Nanobody mutations against a Vulgatibacter response regulator

The target was the response regulator of a two-component system from Vulgatibacter, or possibly one domain of it.

Target sequence: MHRHRVLLLEDEPELAELLIELLADLSYEVERAATMSEALSSLSKSTPCAIVADLTLPDVARADVVTRLRTRSKGASIVLMSAISSQDLEALGKREGVDGVIAKPFDLEHFERSIVLACRHEAREEAESEAEQQNV

Starting nanobody sequence: QVQLVETGGGLVQAGGSLRLSCATSGFTVSDYVSGWYRQAPGKERELVASIYRKGLTQYADSVKGRFTISRDNAKNTISLEMNSLKPDDTAVYYCNIQGFRGGYTSNWGQGTQVTVSS

Here is the predicted structure of the unmutated complex.
Amino acid sequence: MHRHRVLLLEDEPELAELLIELLADLSYEVERAATMSEALSSLSKSTPCAIVADLTLPDVARADVVTRLRTRSKGASIVLMSAISSQDLEALGKREGVDGVIAKPFDLEHFERSIVLACRHEAREEAESEAEQQNV
Amino acid sequence: QVQLVETGGGLVQAGGSLRLSCATSGFTVSDYVSGWYRQAPGKERELVASIYRKGLTQYADSVKGRFTISRDNAKNTISLEMNSLKPDDTAVYYCNIQGFRGGYTSNWGQGTQVTVSS
């Protein structure tokens, strides 16, 4: 039995519904948490392949989002989402060592690639196998 | 045969308004995610507005409050109303549709030029 489950941490209901639909179109099962407290409760019960987390949440400071998730993530990949500039989000993601970042608004190709890579079920070696088509 | 054709571009003074239209054919527009992208000379193409199947919209911060995306499902059109235009809005604007039907798909129009003079 395998797990293709994503924990979505997003407090805005309309955006959460959109993201659930997009992830379902990619064949993921989605659990939504509207708060950090809900996310940590979910992580205590099972480990998703990836956590997709908005940085703006009602019960945690932005600077603490990754640290709080890691208390219970148990190796689940973390992808951050934010409307801050792409440059600032990339820098934050690198500093925190997360597995991906998605600036809002996002196009669907970048969204798909980020989730697939974070969840790892199709991510390994894909770039290297494409590069190996040239013979000696 | 999927087609997207943009109209409504042109030259406008800063502070002015334009309305772009994207006529679509060969598919049902409400089945896809629709968007407007723009590309200025020497820059990468950027997403400025999206509208989803249920009508939720998203905007780049640089255009939020000034641009409005809409969709007319009966006419199969996607529109971008642009107000309070700035010289930095000068670009070729493209309409686009995307979906995940058994994999990622994307279709583009040919683009329409918007030039905002100071």

All structures and outcomes here were predicted by computation, and none was checked by experiment.

Trial 1 made Y104Q in the binder's CDR3 (numbering is sequential along each chain), where the tyrosine lay against target L108 and E109. Predicted binding worsened, and the starting design remained the incumbent. The glutamine hydrogen-bonded to E109 but left L108, suggesting that the ring's hydrophobic contact was worth more. Binder K54 also lost its salt bridge to target E21.

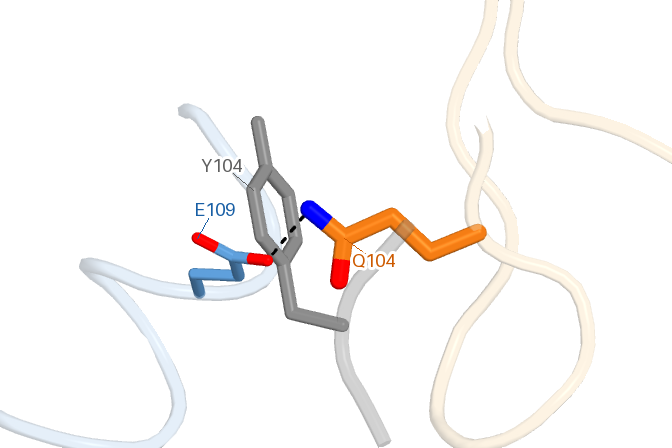
Y104Q beside target E109, with the old binder overlaid on the new pose, the old side chain gray, the new one orange and the target blue. In every panel, a dashed line is a polar contact in that particular model; some don't hold up in repeat predictions, and the text doesn't count them.

Trial 2 paired Y59F, at a CDR2 position grazing target P105, with Y104R, again replacing the ring on target L108 and E109. Together they strongly disfavored predicted binding and were dropped. F59 still grazed P105, but R104 found no stable partner, and binder K54 lost its bridges to target E17 and E21. Losing the ring probably contributed, though neither mutation was tested alone.

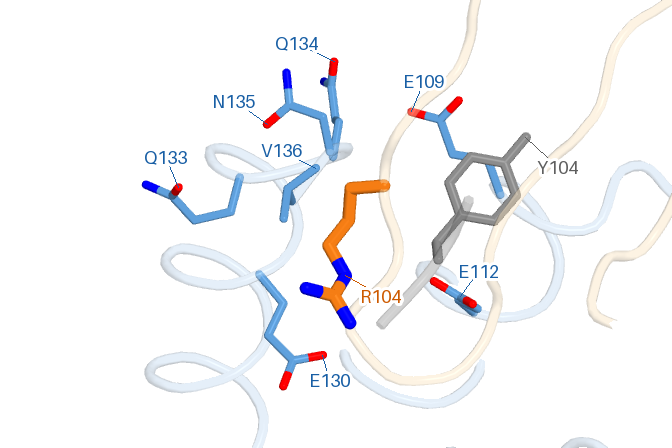
Y104R with target E109, E112 and residues of the target's C-terminal end.

Trial 3 made K54H in CDR2, where the lysine formed salt bridges with target E17 and E21. Predicted affinity was severely compromised, so the lysine stayed. The variant could not be placed reliably on the target. Histidine is shorter and mostly uncharged, and presumably served these glutamates poorly.

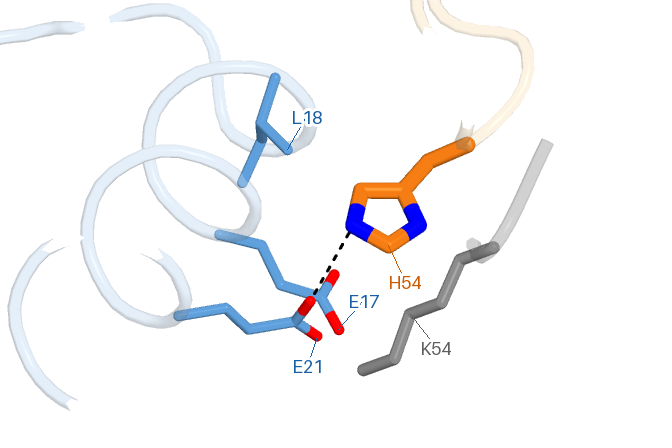
K54H with target E17, L18 and E21.

Trial 4 combined Y52N in CDR2 with Y104D, replacing tyrosines that rested on target L18 and on target L108 and E109, respectively. The pair was a heavy loser for predicted binding and was discarded. No dependable pose emerged. Small polar residues may have left the leucines uncovered, and the aspartate may have been repelled by E109.

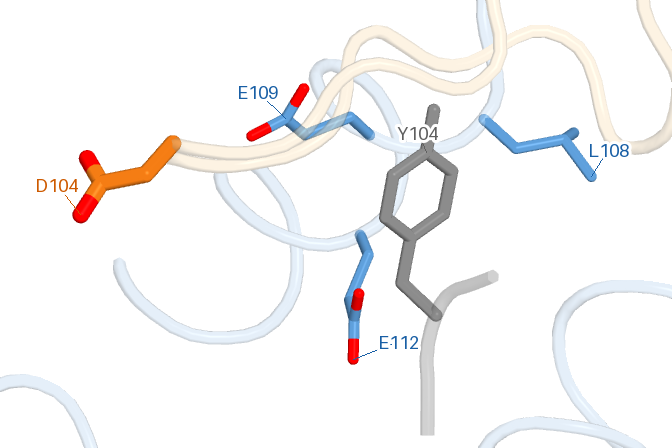
Y104D overlaid on the earlier pose, with target L108, E109 and E112.

Trial 5 made Q58M in CDR2 and Q98E in CDR3. Q58 had only brushed target L15, K104, P105 and F106, while Q98 touched target L108 and hydrogen-bonded to its backbone. Predicted binding improved, and this design became the incumbent. M58 packed against the residues that glutamine had brushed, and E98 bonded to the backbone of target L108 and E109, despite the nearby negative charges of target D107 and E109. Elsewhere, binder Y52 gained a hydrogen bond to the target F106 backbone and binder D61 reached target A83, while binder K54 lost its bridge to target E21 and binder F100 left target D25 and L26. Better nonpolar packing, the backbone bonding or both could explain the gain.

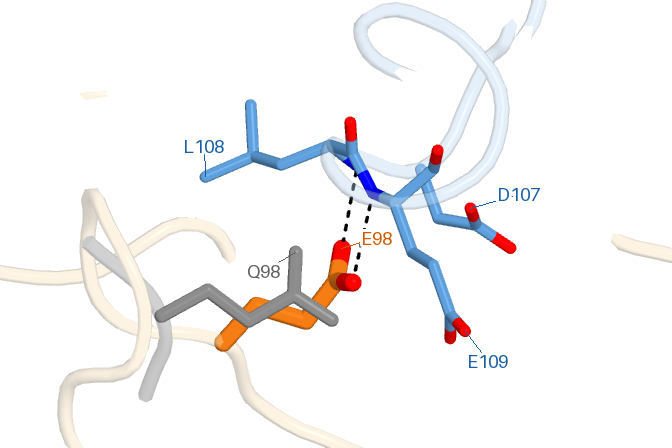
Q98E with target D107, L108 and E109.

Trial 6 made S50W and Y59L in CDR2. S50 lightly touched target P105 and F106, and Y59 skimmed target A83, K104 and P105. The mutations strongly disfavored predicted binding and were not kept. The pose was uncertain. Tryptophan may have been too bulky beside the target loop, but its effect could not be separated from that of Y59L.

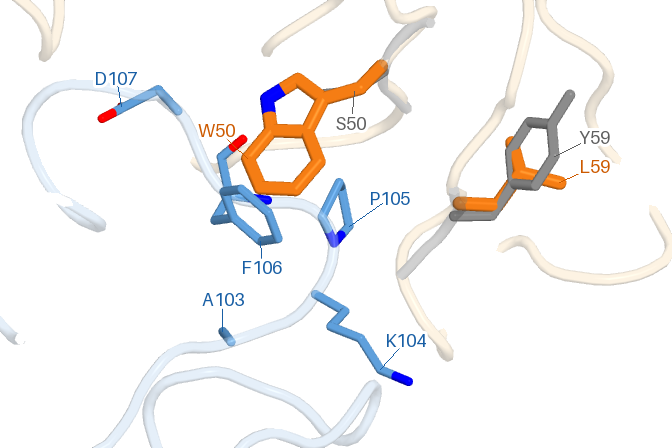
S50W and Y59L overlaid on the earlier pose, with target A103 through D107.

Trial 7 made R101Y in CDR3, where the arginine had only marginal contact with target D25, L26 and E112. Computed affinity fell sharply, and the incumbent stood. There was no reliable pose, and the old contacts did not explain so large a loss, although a positive charge near acidic residues may have mattered.

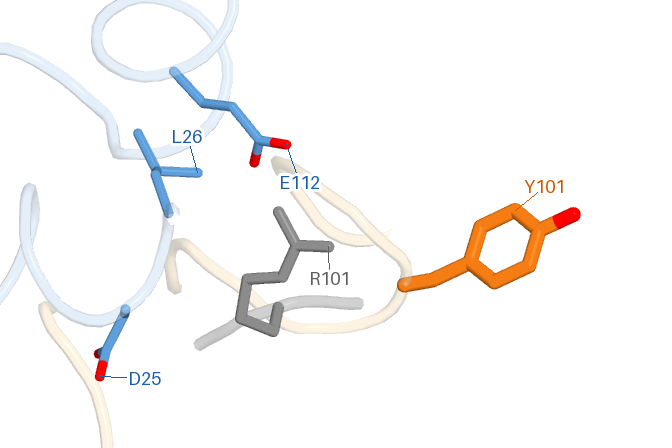
R101Y overlaid on the earlier pose, with target D25, L26 and E112.

Trial 8 made K54R at a lysine that now bridged only to target E17. The mutation was roughly neutral for predicted binding and was not adopted. Arginine reached both target E17 and E21, so retaining the charge seemed to matter more than adding a bridge.

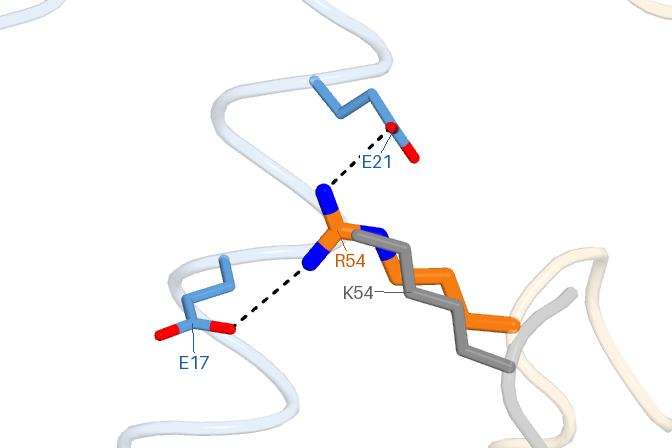
K54R with target E17 and E21.

Trial 9 made Y52F and R53L in CDR2. Y52 sat against target L18 and F106 and bonded to the F106 backbone, while R53 formed a salt bridge with target E21. Predicted binding worsened greatly, and the pair was dropped. No trustworthy pose was found. Phenylalanine lacks the hydroxyl and leucine lacks the charge, so either loss could have been responsible.

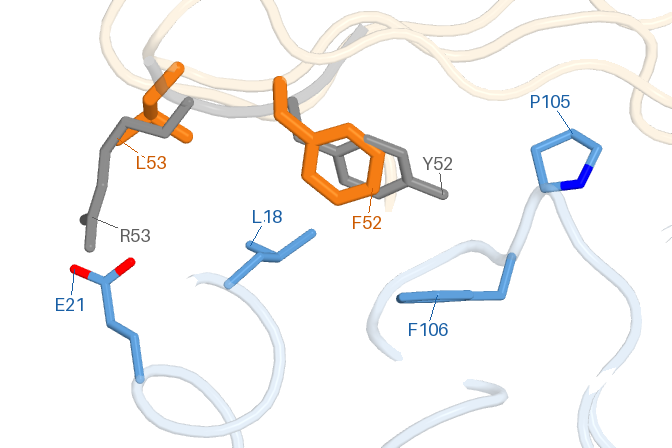
Y52F and R53L overlaid on the earlier pose, with target L18, E21, P105 and F106.

Trial 10 made Y52L and R53K, replacing the same partners of target L18, F106 and E21. These mutations strongly disfavored modelled binding and were discarded. The pose was again unresolved. Because lysine kept the charge, suspicion fell on the missing tyrosine, though the pair could not prove it.

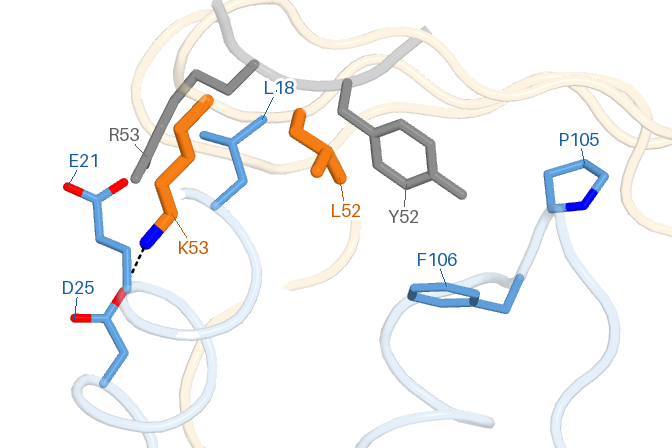
Y52L and R53K with target L18, E21, D25, P105 and F106.

Trial 11 combined L56R in CDR2 with E98I. L56 covered target E14, L15 and L18, and E98 held the backbone of target L108 and E109. Expected affinity was badly compromised, leaving the incumbent in place. The binder had no well-defined placement. Arginine may have suited the target leucines poorly, and an isoleucine side chain cannot accept hydrogen bonds.

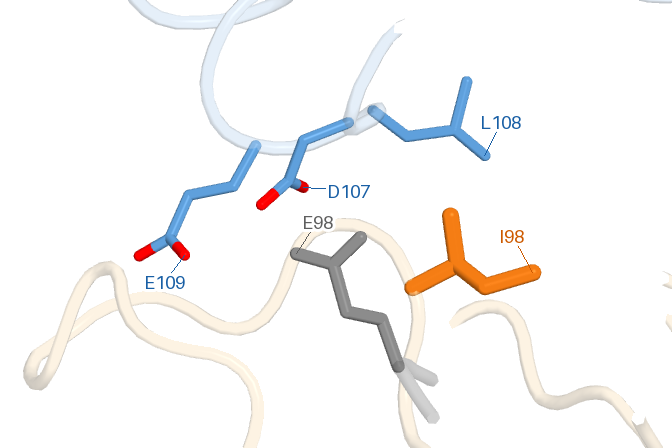
E98I with target D107, L108 and E109.

Trial 12 made G99D in CDR3, where the glycine just grazed target L108. It came out about neutral for predicted binding and was not carried forward. D99 stayed equally peripheral. Binder R53 gained a salt bridge to target D25 and binder F100 regained contact with that residue, while binder D61 left target A83, apparently to no net benefit.

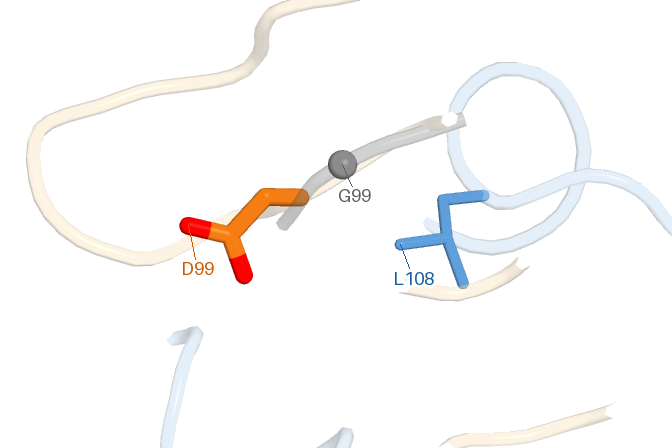
G99D with target L108.

Trial 13 made Y52S alone, at the tyrosine that contacted target L18 and F106. Predicted binding worsened sharply, and Y52 was retained. The variant had no credible pose. Serine was probably too small either to cover those residues or to reach the F106 backbone with its hydroxyl.

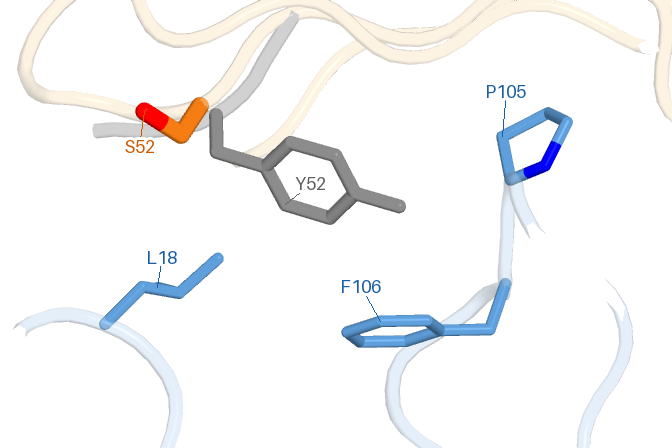
Y52S overlaid on the earlier pose, with target L18, P105 and F106.

Trial 14 made G99S, again at the glycine on the edge of target L108. It favored predicted binding and joined the incumbent. S99 itself hardly touched the target, but binder R53 bridged to target D25, binder K54 recovered target E21, and binder F100 returned to D25. Binder E98 lost both its backbone bond and its like-charge approach to target E109, and binder D61 left target A83. The benefit was probably indirect, though G99D had produced several of the same shifts, so the contacts did not fully explain it.

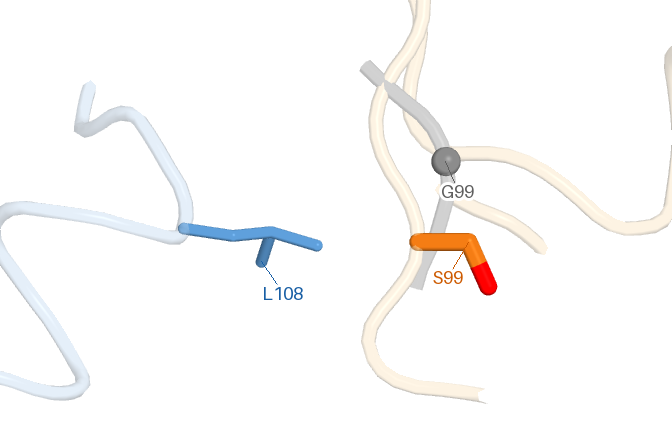
G99S with target L108.

Trial 15 made R53A and L56F. In the incumbent, R53 bridged to target D25 and L56 lay on target E14 and L15. Predicted affinity was compromised, and neither mutation was kept. F56 retained the leucine's partners while A53 had no lasting contact, which made the lost salt bridge the likelier, though unproven, cause.

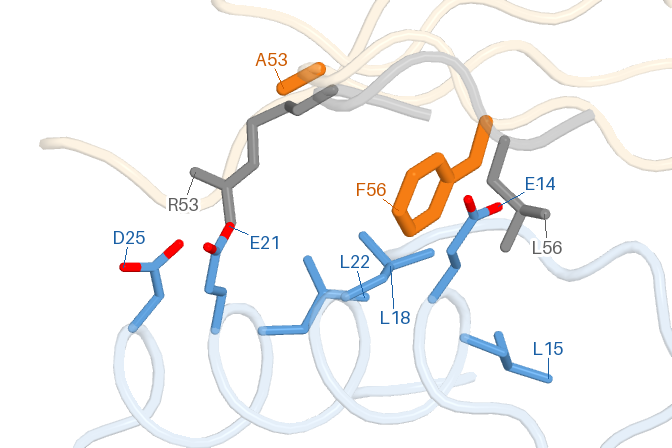
R53A and L56F with target E14, L15, L18, E21, L22 and D25.

Trial 16 combined S50P with K54R. S50 brushed target P105 and F106, and K54 bridged to target E17 and E21. The pair was a winner for predicted binding and became the incumbent. P50 packed against P105 and R54 kept the salt bridges, while binder M58 lost contact with target F106. K54R had been neutral earlier, hinting that the compact, nonpolar proline helped, but that test preceded G99S and S50P was never tried alone.

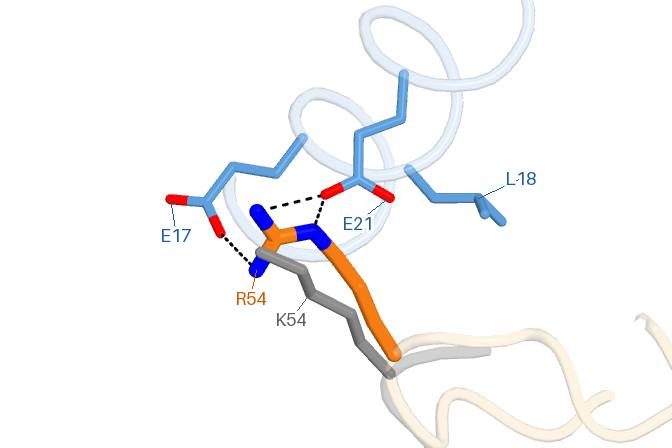
K54R with target E17, L18 and E21.

The best design overall carried S50P, K54R, Q58M, Q98E and G99S. It was predicted to bind far better than the starting nanobody, with a confidently modelled interface.

Final sequence: QVQLVETGGGLVQAGGSLRLSCATSGFTVSDYVSGWYRQAPGKERELVAPIYRRGLTMYADSVKGRFTISRDNAKNTISLEMNSLKPDDTAVYYCNIESFRGGYTSNWGQGTQVTVSS

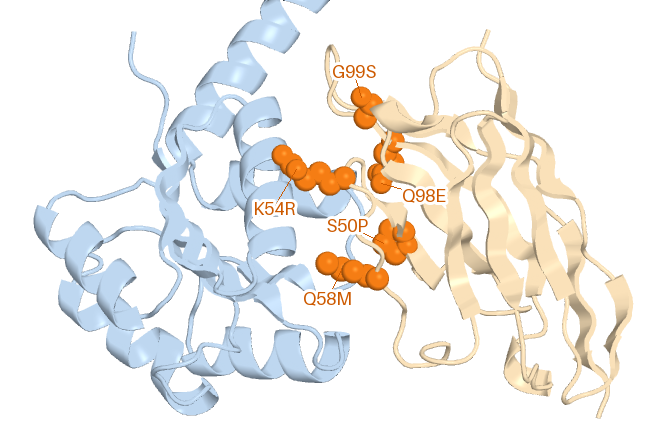
The final complex, with the target pale blue, the binder pale orange and the side chains that differ from the start as orange spheres.

The predictions favored a binder that covered the target's hydrophobic patch and met its acidic rim with positive charge. In CDR2, that meant tyrosine at 52 against target L18 and F106, with its hydroxyl available to the backbone, and basic residues at 53 and 54 facing target E17, E21 and D25. Nonpolar binder residues P50, L56 and M58, with framework L47, covered target L15 and the loop around target P105. In CDR3, the favored features were a hydrogen-bond acceptor at 98 for the target L108 backbone, serine at 99, arginine at 101 and aromatic rings at 100 and 104. Those rings joined binder V33 around target L108, with F100 also reaching target L22, L26 and F111.

The predictions argued against replacing binder Y52 or Y104 and against removing the positive charge at 53, 54 or 101. A bulky residue at 50, a charged one at 56 and a nonpolar one at 98 also looked unfavorable, although these, like the changes at 53, were only tested alongside another mutation.